The target was the carboxypeptidase inhibitor of Rhipicephalus bursa.

Target sequence: NECVSKGFGCLPQSDCPQEARLSYGGCSTVCCDLSKLTGCKGKGGECNPLDRQCKELQAESASCGKGQKCCVWLH

Starting nanobody sequence: EVQLLESGGGEVQPGGSLRLSCAASGFFVGTSRMSWYRQAPGKQREWVSVILFFGLTFYAESVKGRFTISRDNAKNTLYLQMSSLRAEDTAVYYCVRSDGLRFGADSDEDYYWGQGTLVTVKP

This is the structural model for those sequences.
């Protein structure tokens, strides 16, 4: 589709902040400028309590707030 | 419709190299958690490697240092470069979209599997 051919991605509206949304067609959702995604969820992680055993994205844990860290699940 | 088409498998001598490719359609590889799994005869499927949304990669301990996962977002294609192959690497290798926890997904996994490509490392 047009969005993907331009090098961007189709994401649900809840996963694409307004400032990253693009008007290119072809998505049933929204076309999103992926370079503008930030924070733990924007990098593919999930915020979890600090005592959870997981692989941490340490650079993104600050975006989770106090008492949480950014975890990725390998499988 | 999601499709994953693997290629690049074949027979190789121990110590040899192969590059597996996975052409994806129906979704954008660059915003997906993409994985390789393998299944040796008589064994359970085994996770091999994952590449995350922005390019961070992880590997099973048994392949670390020998295998490299990568992608080409312009071609919407996932790769697995395999080097220093051993007999225990013989398996059907599967390209997998493994987005189960991405963007608020619950514990249910949203997995799509390719048909697999056979890699045989001769004894």

Every structure and outcome below was predicted by computer, and none was measured in an experiment.

## Round 1: CDR2

V50W, L52F, F54W and L56I changed four hydrophobic residues in the binder's CDR2 (numbering is sequential along each chain). The starting design could not be placed reliably on the target, so its contacts were unknown. The set was expected to make no difference. The pose stayed uncertain despite the added aromatic bulk, and the starting design remained the incumbent, the best so far.

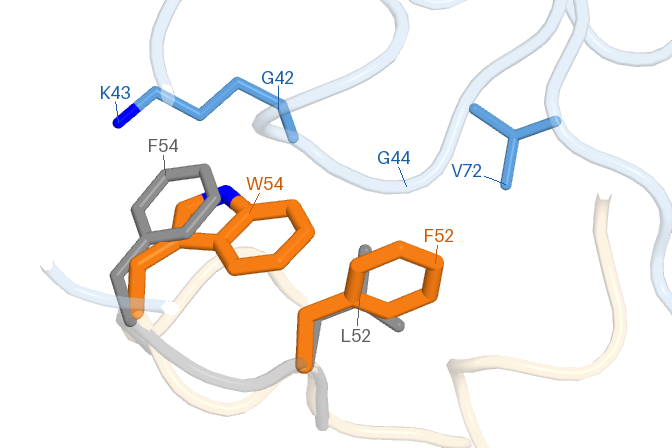
F54W and L52F near target G42, K43, G44 and V72, with the old binder overlaid on the new pose, old side chains gray, new ones orange and target residues blue. In every panel, a dashed line is a polar contact in that particular model; some don't hold up in repeat predictions, and the text doesn't count them.

## Round 2: position 110

D110Y replaced a CDR3 aspartate, whose partners were unknown, with an uncharged aromatic. The prediction was just as poor as before. No dependable pose emerged to interpret, and the mutation was dropped.

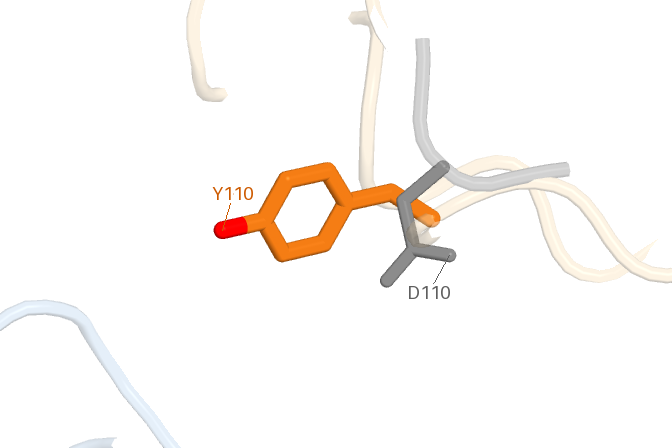
D110Y, with the old binder overlaid on the new pose and no target residue near enough to draw.

## Round 3: two phenylalanines

F28L in CDR1 and F103R in CDR3 removed two rings with no established contacts. The pair was expected neither to help nor to hurt. The binder's placement remained unresolved, and the incumbent stood.

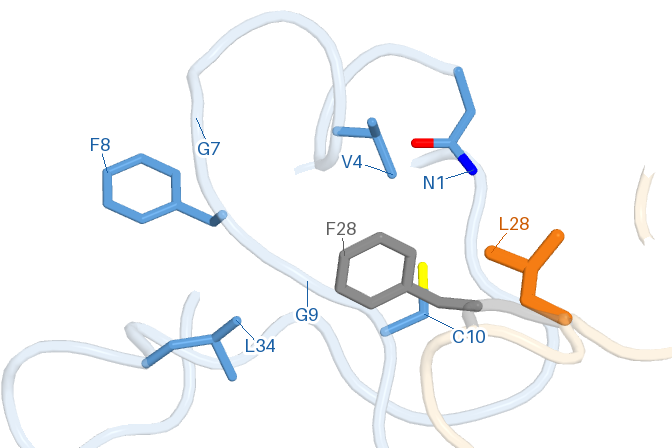
F28L among target residues including V4, G7, F8 and L34.

## Round 4: positions 102 and 104

R102T and G104R moved an arginine two places along CDR3, whose contacts were still unknown. Together they were expected to help slightly, and both were carried forward. Without a trustworthy pose, the gain had no structural explanation.

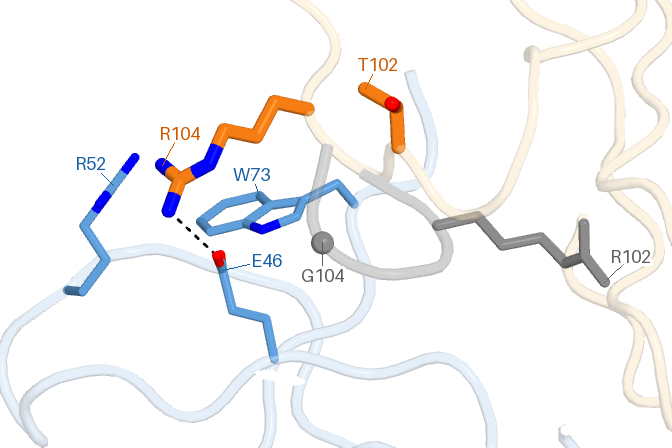
G104R and R102T near target E46, R52 and W73, with the old binder overlaid on the new pose.

## Round 5: CDR2 and CDR3

L52F in CDR2 came with L101F, F103T and A105P in CDR3, all at positions without known partners. The predicted result was about level with the incumbent, so none was kept.

Contacts could nevertheless be read. Binder F52 lay against target G44 and V72, and F101 against target L11, L37, K41 and G44. Binder P105 rested on target W73, while T103 grazed W73 and H75. Plausible hydrophobic packing was evidently not enough for a gain.

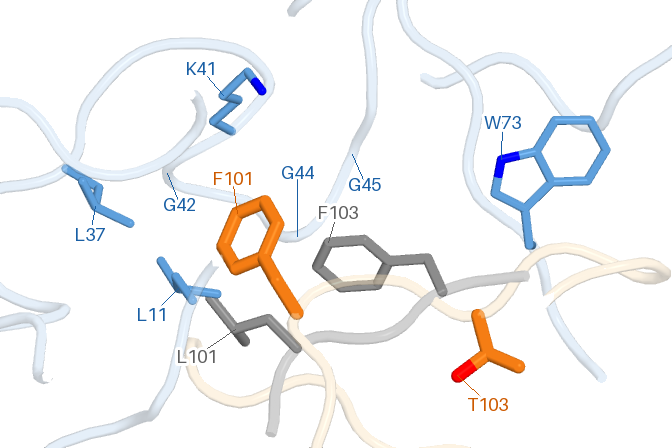
L101F and F103T with target residues including L11, L37, K41 and W73.

## Round 6: CDR1 and CDR3

F28L, F103R and A105P returned alongside D99K in CDR3, on an incumbent that still lacked a reliable pose. This combination was expected to help and became the incumbent.

Binder L28 packed against target V4 and G7. The other contacts were faint: K99 with target P12, R103 with target D15, E46 and W73, and P105 with target W73 and H75. Added positive charge may have suited the two target acids, and proline may have stiffened the loop, but no mutation could be credited alone.

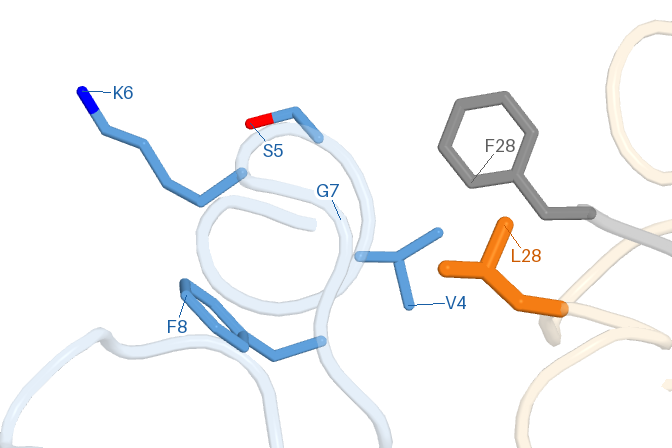
F28L beside target V4, S5, K6, G7 and F8.

## Round 7: position 54

F54K put a lysine in CDR2 where phenylalanine had leaned on target K43. It was expected to help greatly and was carried forward. The lysine only brushed target G42 and K43, so new contacts did not explain the gain. Perhaps this site at the interface's edge suited a flexible, well-solvated side chain better than a hydrophobic ring.

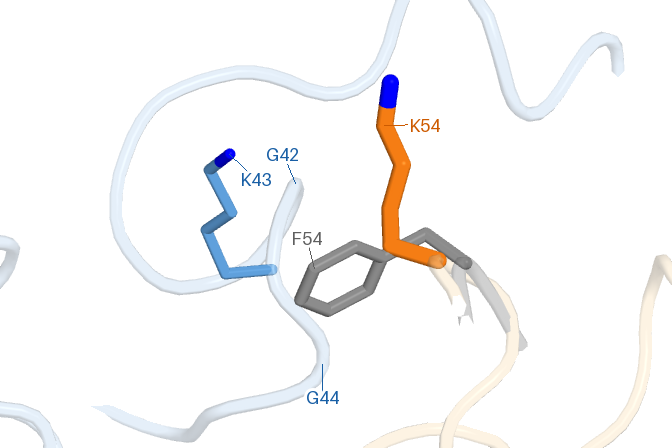
F54K next to target G42, K43 and G44.

## Round 8: position 33

R33K shortened a CDR1 residue that had hydrogen-bonded to the backbone of target W73 and L74. Expected to help slightly, it joined the incumbent. Lysine kept only the W73 bond, while the backbone of binder T102 gained one to target D15. The smaller cation may have let CDR3 settle more closely.

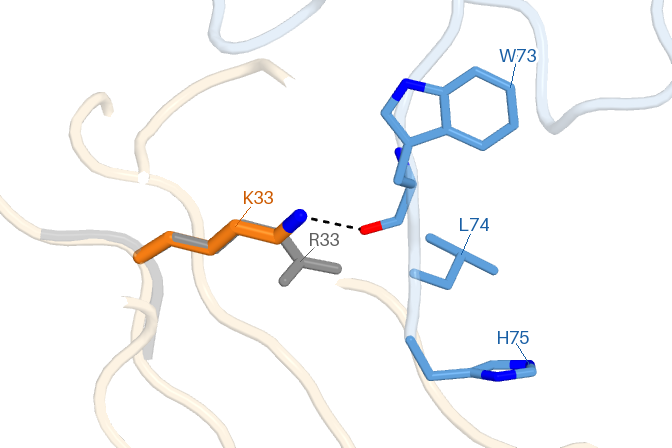
R33K with target W73, L74 and H75.

## Round 9: positions 50 and 105

V50F enlarged a CDR2 valine that had just reached target L74, and P105W replaced the CDR3 proline resting on target W73. The pair was expected to hurt badly and was discarded.

Binder F50 packed against target V72, W73 and L74, and W105 formed a backbone-to-backbone hydrogen bond with target H75. Other packing appeared too, but binder L52, L56 and F58 lost target V72, L57 and L74, respectively. The bulk probably disturbed an existing fit, though either mutation could have been responsible.

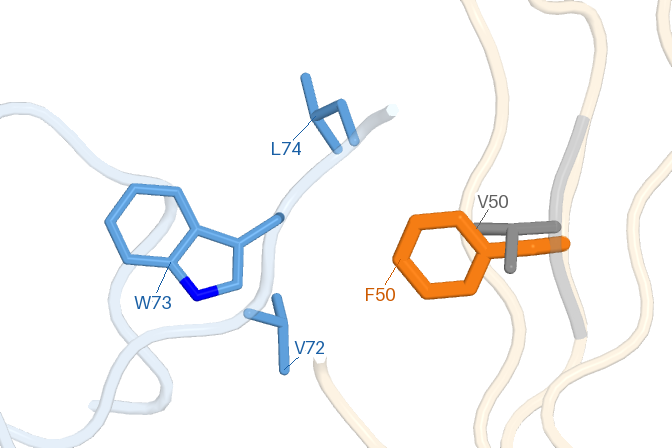
V50F with target V72, W73 and L74.

## Round 10: position 27

F27M exchanged a CDR1 ring in glancing contact with target V4 for a flexible chain. The change was expected to hurt, and F27 stayed. Methionine touched V4 just as lightly, but binder L52 lost target G44 and binder L101 lost target L34. These distant losses suggested that the ring supported the binder's loop arrangement.

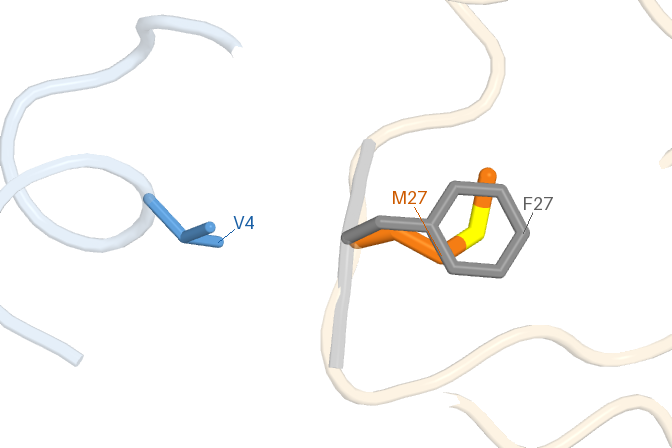
F27M beside target V4.

## Round 11: position 31

T31Y placed a large aromatic in CDR1, where threonine had packed against target L34. It was expected to hurt and was not kept.

Tyrosine retained L34 and added target F8 and G9, while binder L28, V50 and K54 also gained packing. However, the backbone hydrogen bond from binder T102 to target D15 disappeared. Accommodating the ring may have cost a polar contact worth more than the added surface.

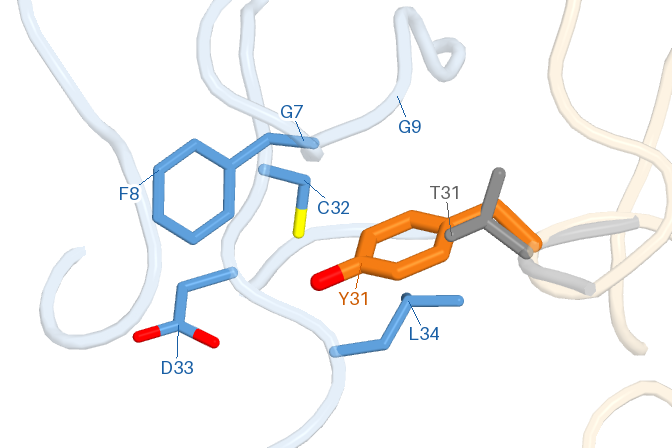
T31Y among target residues including F8, G9 and L34.

## Round 12: all three CDRs

T31Y was combined with F27I, F53L and R103H. Binder T31 had packed on target L34, and F53 on target L34, G42 and G44. Binder F27 had skimmed target V4, and R103 target S14, D15, E46 and W73. The four together were expected to hurt, leaving the incumbent unchanged.

Binder Y31 packed broadly and hydrogen-bonded to the backbone of target G9 and C32. Binder H103 bonded to target E46, K54 bonded to the target backbone, and L53 kept the old contacts and added target K43. Yet I27 had no steady partner, L28 lost target V4 and G7, and L52 lost target G44. The new bonds apparently did not repay these losses, though the blame could not be divided.

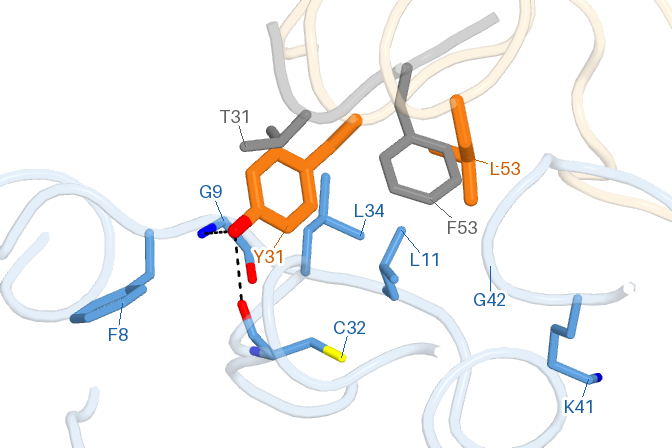
T31Y and F53L with target residues including G9, C32, L34 and G42.

## Round 13: position 104

R104H altered a CDR3 arginine that lay on target W73, close to the like charge of target R52. The substitution was expected to hurt, so arginine remained.

Histidine still packed on W73, binder T31 gained target G9, and binder R103 hydrogen-bonded to target S14. The backbone bond from binder T102 to target D15 was lost again, which may have outweighed any relief of repulsion.

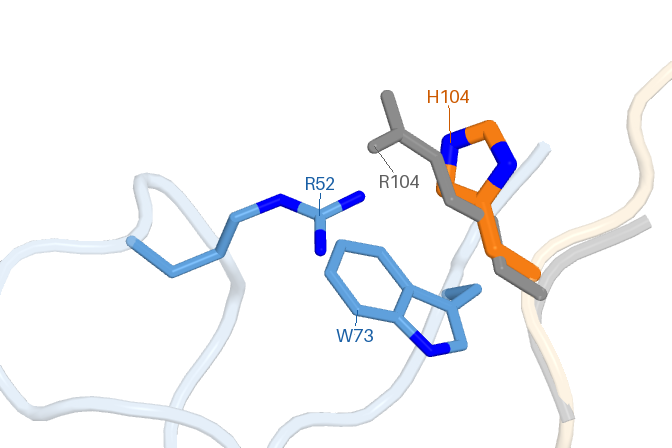
R104H with target R52 and W73.

## Round 14: position 33

K33I put a branched hydrocarbon in place of the lysine bonded to the backbone of target W73. This was expected to hurt severely, and it was rejected.

Isoleucine packed on target G44, but its side chain could not donate a hydrogen bond. Binder W47 traded its bond to the backbone of target L74 for one with H75, and binder L52 and F53 lost target G44 and G42, although CDR3 gained some packing. Position 33 probably needed a long, positively charged donor, as both arginine and lysine had provided.

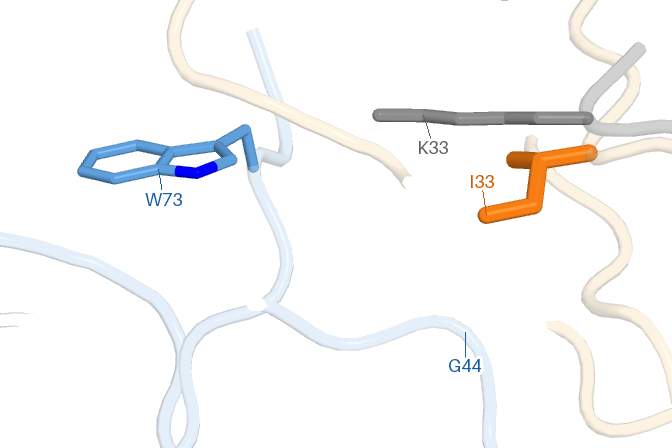
K33I with target G44 and W73.

## Round 15: position 103

R103Y replaced the CDR3 arginine that lightly touched target S14, D15, E46 and W73. Tyrosine was expected to hurt greatly and was not adopted. The binder could no longer be placed with confidence. Arginine's charge may have helped orient it near the two target acids, even without close contact.

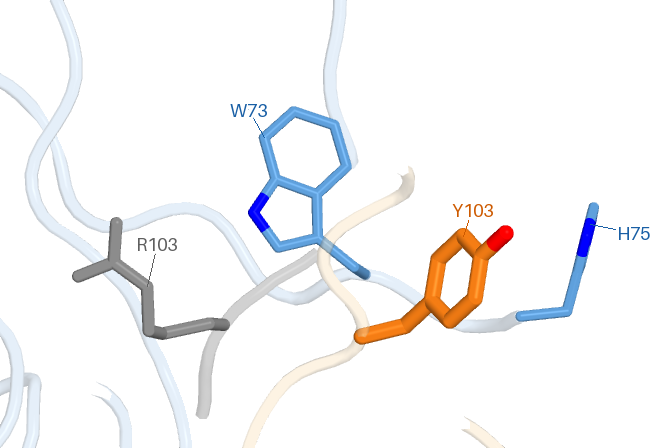
R103Y near target W73 and H75, with the old binder overlaid on the new pose.

The best design was the incumbent from round 8, carrying F28L, R33K, F54K, D99K, R102T, F103R, G104R and A105P. It was predicted to be far better than the start, with a moderately confident interface.

Final sequence: EVQLLESGGGEVQPGGSLRLSCAASGFLVGTSKMSWYRQAPGKQREWVSVILFKGLTFYAESVKGRFTISRDNAKNTLYLQMSSLRAEDTAVYYCVRSKGLTRRPDSDEDYYWGQGTLVTVKP

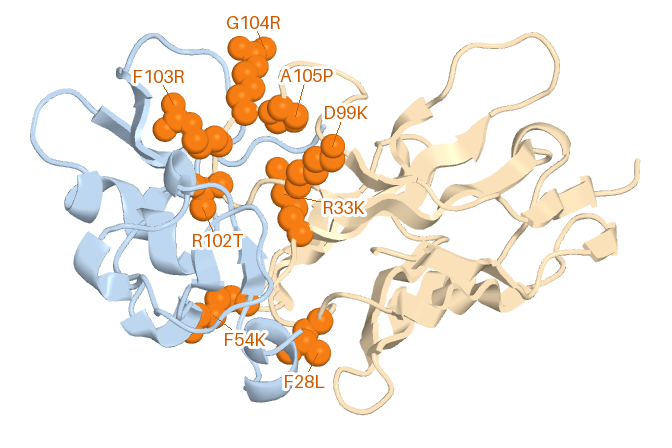
The whole final complex, with the target pale blue, the binder pale orange and side chains that differ from the start as orange spheres.

The predictions favored a binder that held the target's C-terminal V72 to H75 through both packing and backbone hydrogen bonds. Binder K33 and framework W47 supplied the bonds, while W47, L52, F58, R104 and P105 supplied the packing. Small, polar T102 bonded to target D15 and K41. Hydrophobic residues covered much of the rest: L28 on target V4 and G7, F53 on target L34, G42 and G44, L56 on target L57, and L101 on target L11 and L34.

Single mutations favored lysine at binder positions 33 and 54, arginine at 103 and 104, phenylalanine at 27 and threonine at 31, although positions 27, 54 and 103 hardly touched the target. The predictions argued against isoleucine at 33, phenylalanine at 54, tyrosine at 31 or 103, and paired large aromatics at 50 and 105. They generally favored preserving the hydrogen bonds to target D15 and the W73 backbone over adding contacts at their expense.